Biochemist: A loop lysine of cytochrome c2 from Rubrivivax gelatinosus lies among a tryptophan, an isoleucine and an aspartate in the model of our starting antibody Fv. Numbering runs sequentially along each chain, without an antibody scheme.

The target is: ATPAELATKAGCAVCHQPTAKGLGPSYQEIAKKYKGQAGAPALMAERVRKGSVGIFGKLPMTPTPPARISDADLKLVIDWILKTP

The starting binder is: VH: QVQLVQSGAEVKKPGASVKVSCKASGYNIAKYILNWMRQAPGQGLEWMGWIVQILGLKKYADKFQGRVTFTLDTSISTAYMELSRLRSDDTAVYYCARDDPELDAPLYWGQGTLVTVSS VL: DVVMTQSPLSLPVTLGQPASISCRSSQSLDTEFSGTLLHWYLQKPGQSPQLLIYKASNRASGVPDRFSGSGSGTDFTLKISRVEAEDVGVYYCMQSAFIKSTFGQGTKLEIK

Backbone model:
């Protein structure tokens, strides 16, 4: 499955779109924010697993457990997001 | 062409409940944050809470916790705010307002619904 | 809850003169991905509130360029370069940076 399909299956697409802001930032905005930051993949994985509050304003990002997306597949999705032009 | 049209004015006695409707057109009501606010006569705006149905999330201001309920009926594109155990200080104009995702702010407001609580 | 404090609460202004409204929050409104989530609304007499400025400094569609916003963190200002009669109403700052939103008390602008 493509990284885009993995992201959709994991539920990311409910809040995140490739270029348009929805309930959360676009993949493009995420990629731009982390451009050049060496620790970004690990930080992103942690935020996906643990969730976050206060990063995007009033809506929390809820935790995404391994049952929804494996660590290996999550790495593929994160790497794909970071390459968004 | 997003529009929010609210139900008409209501007069209630203390202790009763009121259910204000907010009918949306031009968008999918389940996919966006919908806020509820109120404004007592001569007073400022007060945020009551929000609901976003697709996430299954709602939040109420502490002051209204236990007395307010937000619901949606997506089949008729209508949101509801129900406030129970009304008191005279619940007299206010009640507003629904939808956030705009790009602005991260309430952009589209209903016309308001006056609820008067008097004995 | 985040407390939003506006000053002044009453602002009489002569037509054609500038006006300035301050809003202070008890916590920073800066966010990692969404910018600074402080917004300004105008409620004209008998109307629903309308968005003037979003994310501290951006004019909403259709808002005249005599309105400007500035600030970050906890301190914010709305300025009107030349007040017109149509600007009469109550101005509110509002934050959406936290799970529970809050409004300032309002500033009533009126022509003296």
């Amino acid at each position: 499955a493509t990284p885009a399909e993995l992201a959709t299956k994991a539920g990311c697409a409910v809040c995140h779109q490739p270029t348009a802001k929805g309930l959360g930032p676009s993949y493009q905005e995420i990629a731009k924010k982390y451009k050049g930051q060496a620790g970004a993949p690990a930080l992103m994985a942690e935020r996906v697993r643990k969730g976050s509050v206060g990063i995007f304003g009033k809506l929390p990002m809820t935790p995404t457990p391994p049952a929804r997306i494996s660590d290996a597949d999550l790495k593929l999705v994160i790497d794909w997001i970071l390459k968004t032009p | 062409q997003v529009q929010l049209v609210q139900s008409g004015a209501e007069v209630k006695k203390p202790g009763a409940s009121v259910k204000v409707s907010c009918k949306a057109s031009g968008y999918n009501i389940a996919k966006y944050i919908l806020n509820w606010m109120r404004q007592a006569p001569g007073q400022g705006l007060e945020w009551m809470g929000w609901i976003v149905q697709i996430l299954g999330l709602k939040k109420y201001a502490d002051k209204f916790q236990g007395r307010v309920t937000f619901t949606l009926d997506t089949s008729i594109s209508t949101a509801y705010m129900e406030l129970s155990r009304l008191r005279s200080d619940d007299t206010a104009v009640y507003y629904c307002a939808r956030d705009d995702p790009e602005l991260d702010a309430p952009l589209y407001w209903g016309q308001g619904t006056l609820v008067t609580v008097s004995s | 809850d985040v407390v939003m404090t506006q000053s002044p609460l009453s602002l009489p202004v002569t037509l054609g003169q500038p006006a300035s409204i301050s809003c202070r929050s008890s916590q920073s409104l800066d966010t990692e991905f969404s910018g600074t989530l402080l917004h300004w609304y105008l409620q004209k007499p008998g109307q629903s509130p309308q968005l003037l400025i979003y994310k501290a400094s951006n004019r909403a569609s259709g808002v005249p360029d005599r309105f400007s916003g500035s600030g970050s963190g906890t301190d914010f200002t709305l300025k009107i370069s030349r007040v017109e009669a149509e600007d009469v109403g109550v101005y509110y700052c509002m934050q959406s940076a936290f799970i529970k939103s809050t409004f300032g008390q309002g500033t009533k602008l009126e022509i003296k």

Structural biologist: That lysine is target K58, which rests against heavy-chain W50 and I33 and forms a salt bridge with heavy-chain D99. Every structure and binding effect we discuss is computed, and none is measured. Each trial makes substitutions in the incumbent, the best design so far.

Biochemist: Does heavy-chain E102A with light-chain K100E weaken or strengthen binding?

Structural biologist: Neither; predicted binding is steady, so the starting design stays. Alanine loses the glutamate's hydrogen bond to the backbone of target K21, which suggests that bond is dispensable. Light-chain position 100 makes no lasting contact with either charge.

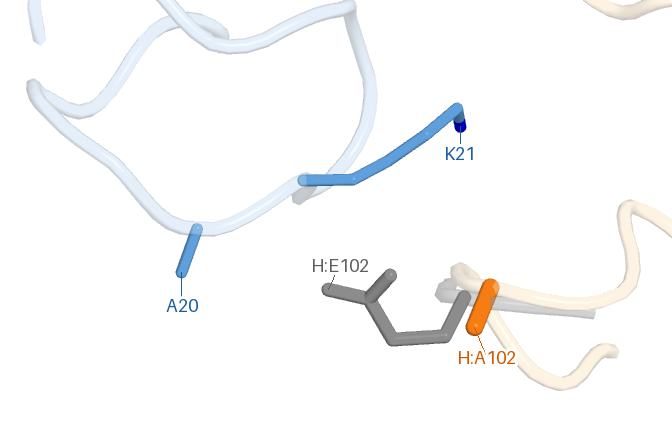
Heavy-chain E102A near target A20 and K21, with the old side chain gray, the new one orange and target residues blue. The close-ups each come from a single predicted structure, whose polar contacts are dashed; a bond that most other predictions lack is treated as absent in the text.

Biochemist: Following heavy-chain D99T and light-chain A97Q, how does the binder compare with the incumbent?

Structural biologist: It is predicted to bind worse. Threonine lacks the charge that paired with target K58, and glutamine adds bulk where alanine only grazed target G57 and K58. Either could be responsible, and the modelled complex is too uncertain to show new contacts.

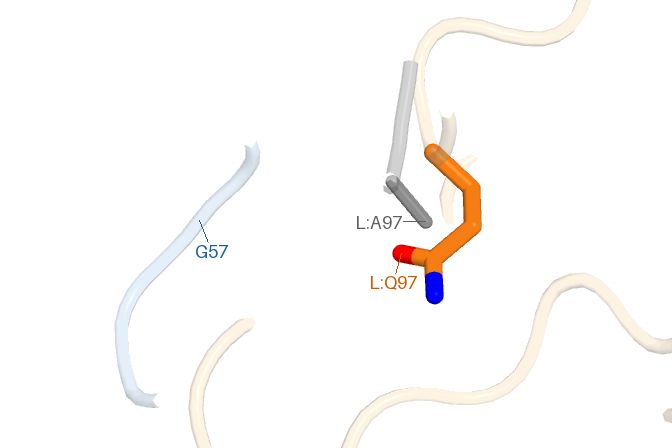
Light-chain A97Q beside target G57.

Biochemist: I'm worried light-chain A97Y might wreck binding. Should I be?

Structural biologist: Binding is predicted to worsen, yes. Despite its size, tyrosine only skims target G54, G57 and K58, while light-chain E32 gains a salt bridge to target K33. Those contacts don't explain the decline, though the position may prefer a small residue.

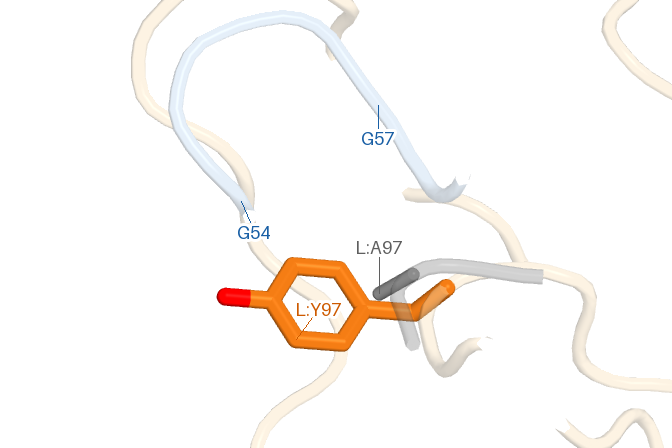
Light-chain A97Y with target G54 and G57.

Biochemist: Does light-chain I99E tend to improve or spoil binding?

Structural biologist: It tends to improve predicted binding slightly, and this design becomes the incumbent. Isoleucine brushed target K58; glutamate brushes target K58 and P60. No salt bridge appears, but an acid near the lysine may offer longer-range attraction.

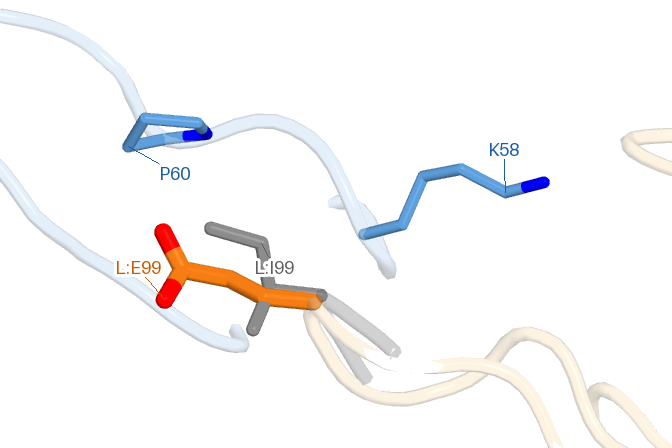
Light-chain I99E near target K58 and P60.

Biochemist: Does heavy-chain W50E improve complementarity at the interface?

Structural biologist: No, computed binding is about unchanged, so tryptophan stays. Its ring lay against target K58 and L59, whereas glutamate keeps only the lysine and adds a salt bridge to it. Light-chain S101 gains a hydrogen bond to that lysine and light-chain E99 meets target V53, but heavy-chain L55 leaves target C15. The gains may simply offset the lost packing.

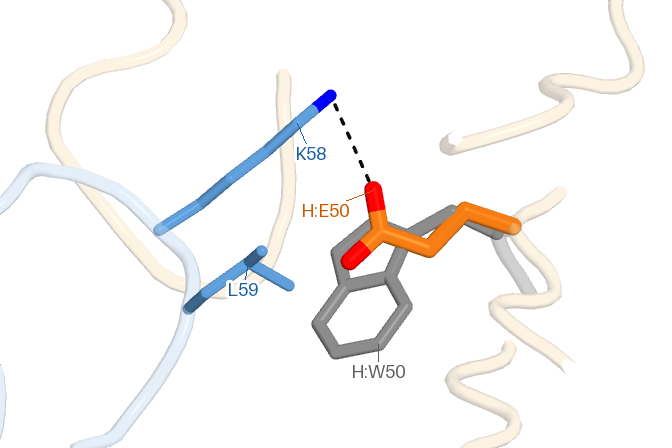
Heavy-chain W50E with target K58 and L59.

Biochemist: Do light-chain F33L and T36S together weaken or strengthen binding?

Structural biologist: Neither; the prediction is level and the incumbent holds. Phenylalanine nestled among target P25, I30, K33, Y34, I55 and F56, with a backbone hydrogen bond to I55. Here leucine retains only target P25, K33 and F56, while light-chain E32 gains packing and a hydrogen bond with target Y34, perhaps compensating. Light-chain position 36 has no stable contact before or after.

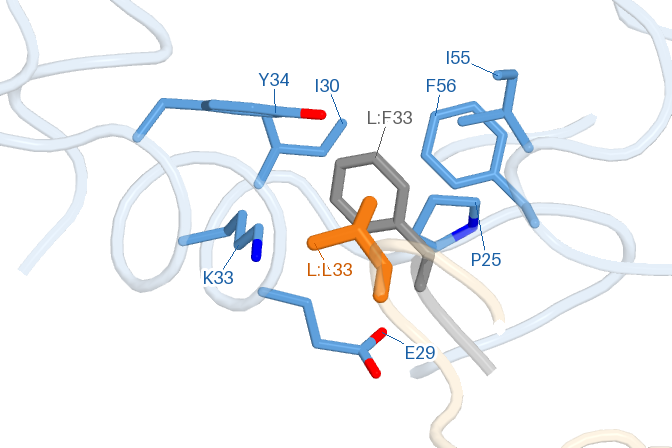
Light-chain F33L among target P25, I30, K33, Y34, I55 and F56.

Biochemist: Following heavy-chain K31W and light-chain A97N, how does binding compare?

Structural biologist: It is expected to be worse than the incumbent's. The lysine lightly touched target L23, and the alanine target G57 and K58; their replacements cannot be placed reliably. This fits a preference for a small residue at light-chain position 97, but the tryptophan could also be at fault.

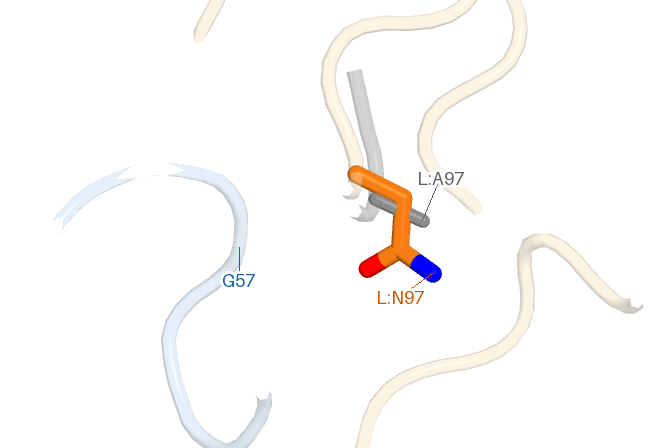
Light-chain A97N beside target G57.

Biochemist: Should I worry about heavy-chain V52L with light-chain F33E?

Structural biologist: Yes, binding is predicted to be far worse, and no dependable arrangement of the complex emerges. Valine sat against target L23, and phenylalanine occupied the largely nonpolar pocket around target I30, I55 and F56. Burying a charge there is probably costly, although the longer heavy-chain leucine may contribute.

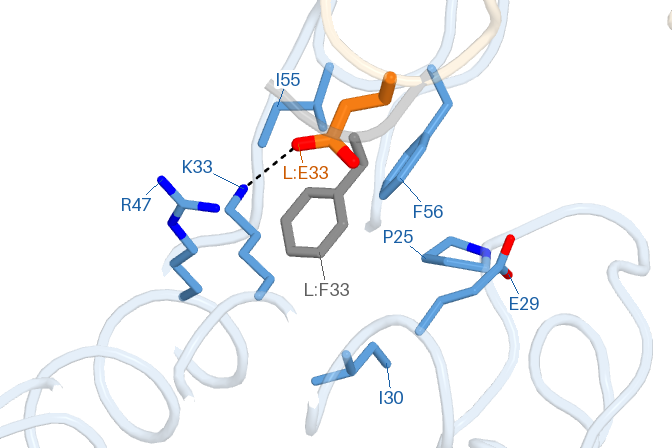
Light-chain F33E with target P25, E29, I30, K33, R47, I55 and F56.

Biochemist: Does light-chain F33L alone tend to improve or spoil binding?

Structural biologist: It tends to improve it slightly in the prediction, and is carried forward. This time leucine preserves all the phenylalanine's contacts, including the backbone bond to target I55, so the pocket seems not to need a ring. Light-chain E32 trades its backbone hydrogen bond to target K33 for packing and a hydrogen bond with target Y34. Light-chain T36S may have masked this small gain earlier.

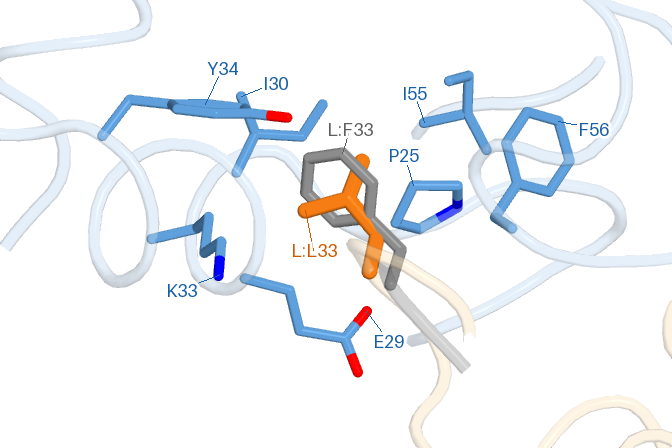
Light-chain F33L surrounded by target P25, I30, K33, Y34, I55 and F56.

Biochemist: Does the reversal, light-chain E99I, improve complementarity?

Structural biologist: No, modelled binding worsens, so glutamate stays. Both residues graze target V53 and K58, but isoleucine misses target P60. Light-chain L33 also loses target Y34, while heavy-chain L57 reaches target T62. The result again suggests that negative charge near the lysine helps without close pairing.

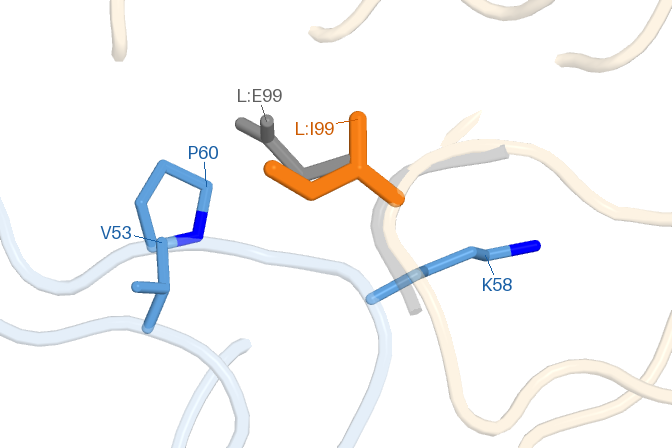
Light-chain E99I near target V53, K58 and P60.

Biochemist: Do heavy-chain N35D and light-chain S96D weaken or strengthen binding?

Structural biologist: Neither; computed binding holds steady, and the pair is not kept. Both aspartates form salt bridges with target K58, where asparagine offered a hydrogen bond and serine a glancing touch. Other contacts shift: light-chain A97 gains a backbone bond to target G57, but light-chain L33 loses its own to target I55, and heavy-chain I54 leaves target V14. Further acids may add little around a lysine already paired with heavy-chain D99, since each must shed water to approach it.

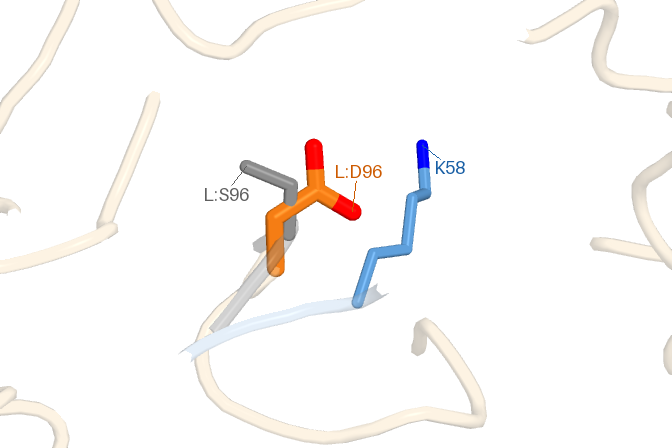
Light-chain S96D beside target K58.

Biochemist: Following heavy-chain L55A and P101E, how does the binder compare?

Structural biologist: It is predicted to bind comparably, so the incumbent remains. Leucine leaned on target C15 and L23, while alanine scarcely reaches target V14 and L23. Glutamate keeps proline's backbone bond to target K21 and contact with target G22, adding a hydrogen bond to the backbone of target L23. With neighbouring contacts also shifting, gains and losses may cancel.

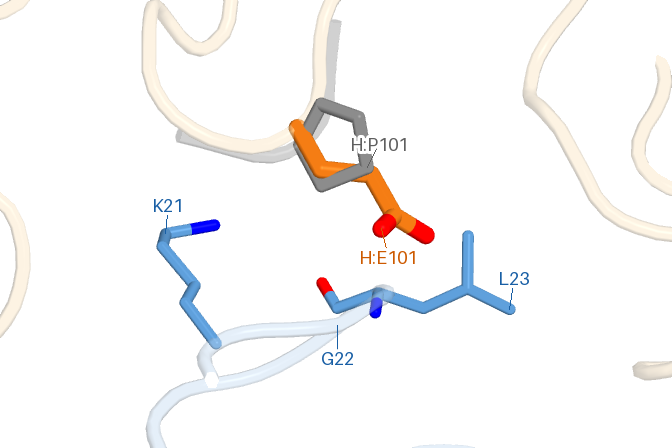
Heavy-chain P101E with target K21, G22 and L23.

Biochemist: I'm worried heavy-chain P101Y with light-chain S96T might wreck binding. Should I be?

Structural biologist: No, the pair is predicted to enhance it, and both join the incumbent. Tyrosine retains the backbone bond to target K21 and spreads over target K21, G22 and L23, where proline covered only G22. Threonine presses against target K58, which serine merely grazed. Heavy-chain L55 gains target L59, while heavy-chain E102 loses its bond to target K21. Fuller packing is a plausible cause, but neither substitution can be credited alone.

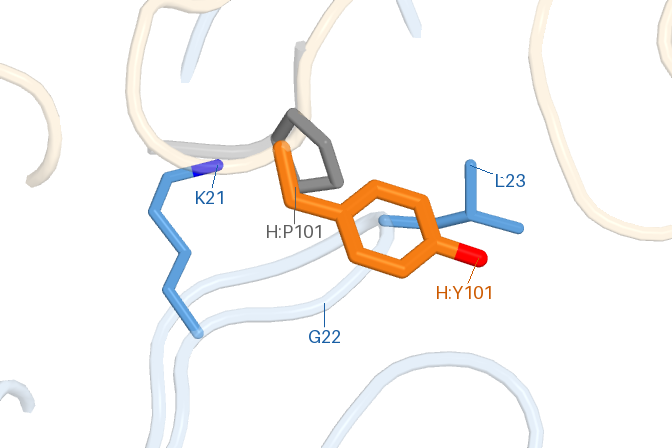
Heavy-chain P101Y with target K21, G22 and L23.

Biochemist: Does heavy-chain L34N with light-chain S34G tend to improve or spoil binding?

Structural biologist: It tends to improve modelled binding, and both are kept. Heavy-chain position 34 has no persistent target contact either way. Glycine gives up serine's packing against target F56 and hydrogen bond to its backbone, only skimming target I55 and F56. Light-chain T31 and L33 gain contact with that phenylalanine, though heavy-chain L55 leaves target L59 and heavy-chain Y101 loses packing against target K21. Glycine's small size or flexibility may let its loop settle better.

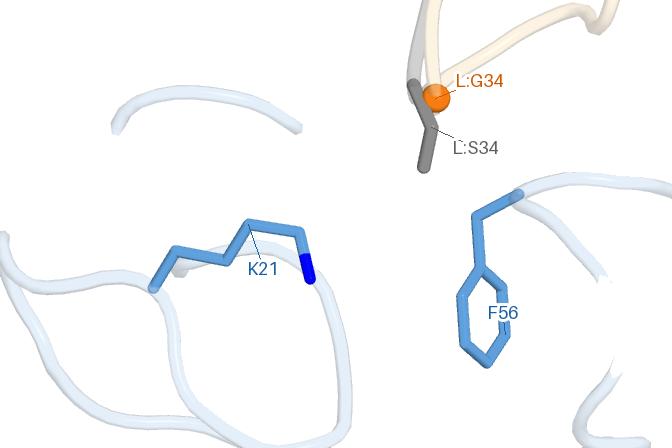
Light-chain S34G near target K21 and F56.

Biochemist: Does going back with light-chain G34S improve complementarity?

Structural biologist: No, predicted binding worsens, so glycine stays. Serine recovers its contacts with target F56, but light-chain T31, E32 and L33 lose packing against target F56, I55 and I30 respectively. Heavy-chain E102 also comes near the like-charged target E29. This isolates a benefit from glycine, and suggests that serine's hydrogen bond comes at its neighbours' expense.

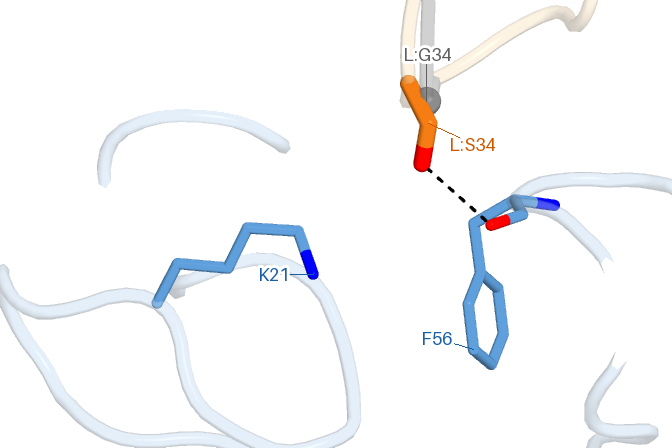
Light-chain G34S near target K21 and F56.

Biochemist: Does light-chain F98E weaken or strengthen binding?

Structural biologist: Neither; it is expected to stay about level, and the incumbent stands. Both side chains make only marginal contact with target K58, and light-chain E32 loses packing against target I55. Apparently not every acid near that lysine helps.

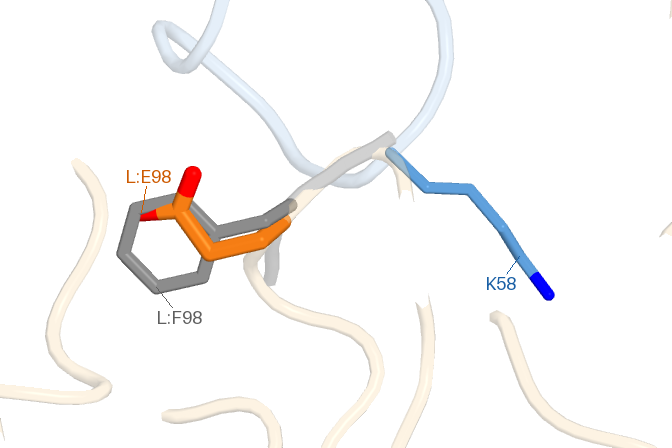
Light-chain F98E beside target K58.

Biochemist: Following light-chain E32W, how does the binder compare with the incumbent?

Structural biologist: It is computed to bind worse. Tryptophan lies against target K33, Y34, R47 and I55 and keeps the backbone bond to I55, but forfeits glutamate's salt bridge to target R47 and hydrogen bond to target Y34. Light-chain L33 also loses target I30 and Y34, and light-chain T96 its backbone bond to target K58. Bulk seems a poor replacement for matched polar partners.

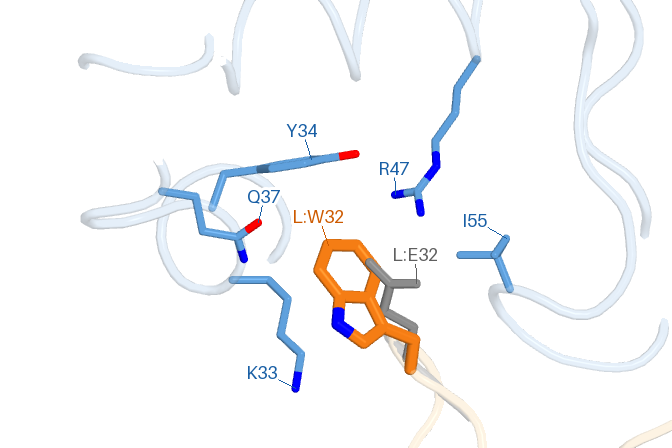
Light-chain E32W among target K33, Y34, Q37, R47 and I55.

Biochemist: Which design is best overall?

Structural biologist: The one carrying heavy-chain L34N and P101Y with light-chain F33L, S34G, S96T and I99E. It is predicted to bind far better than the start, with a confidently modelled interface.

Its sequence is: VH: QVQLVQSGAEVKKPGASVKVSCKASGYNIAKYINNWMRQAPGQGLEWMGWIVQILGLKKYADKFQGRVTFTLDTSISTAYMELSRLRSDDTAVYYCARDDYELDAPLYWGQGTLVTVSS VL: DVVMTQSPLSLPVTLGQPASISCRSSQSLDTELGGTLLHWYLQKPGQSPQLLIYKASNRASGVPDRFSGSGSGTDFTLKISRVEAEDVGVYYCMQTAFEKSTFGQGTKLEIK

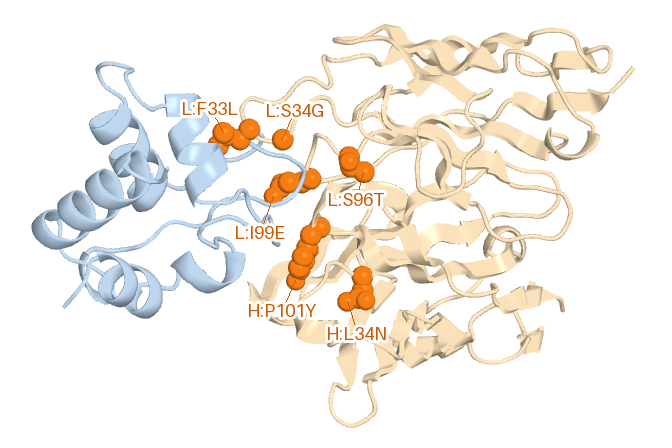
The whole final complex, with the target pale blue, the binder pale orange and side chains that differ from the start as orange spheres.

Biochemist: So what does this target want from a binder?

Structural biologist: Around target K58, the predictions favor packing from heavy-chain I33 and W50, a salt bridge from heavy-chain D99 and a nearby acid at light-chain position 99. Glutamate can stand in for the tryptophan, but extra acids bring no clear gain.

At the pocket around target I55 and F56, they favor a nonpolar residue at light-chain position 33, with leucine slightly ahead of phenylalanine. It is best flanked by light-chain E32, which pairs with target R47 and Y34, and light-chain G34.

Heavy-chain Y101 over target G22 and L23 and light-chain T96 at target K58 are favored as a pair. Heavy-chain V52, I54, L55 and L57 supply nonpolar contact with target V14, C15, L23 and P60, and heavy-chain D104 pairs with target K21, though no trial isolates their contributions.

The predictions argue against enlarging light-chain A97, putting tryptophan at light-chain position 32, restoring serine at light-chain position 34 and, probably, burying a charge at light-chain position 33.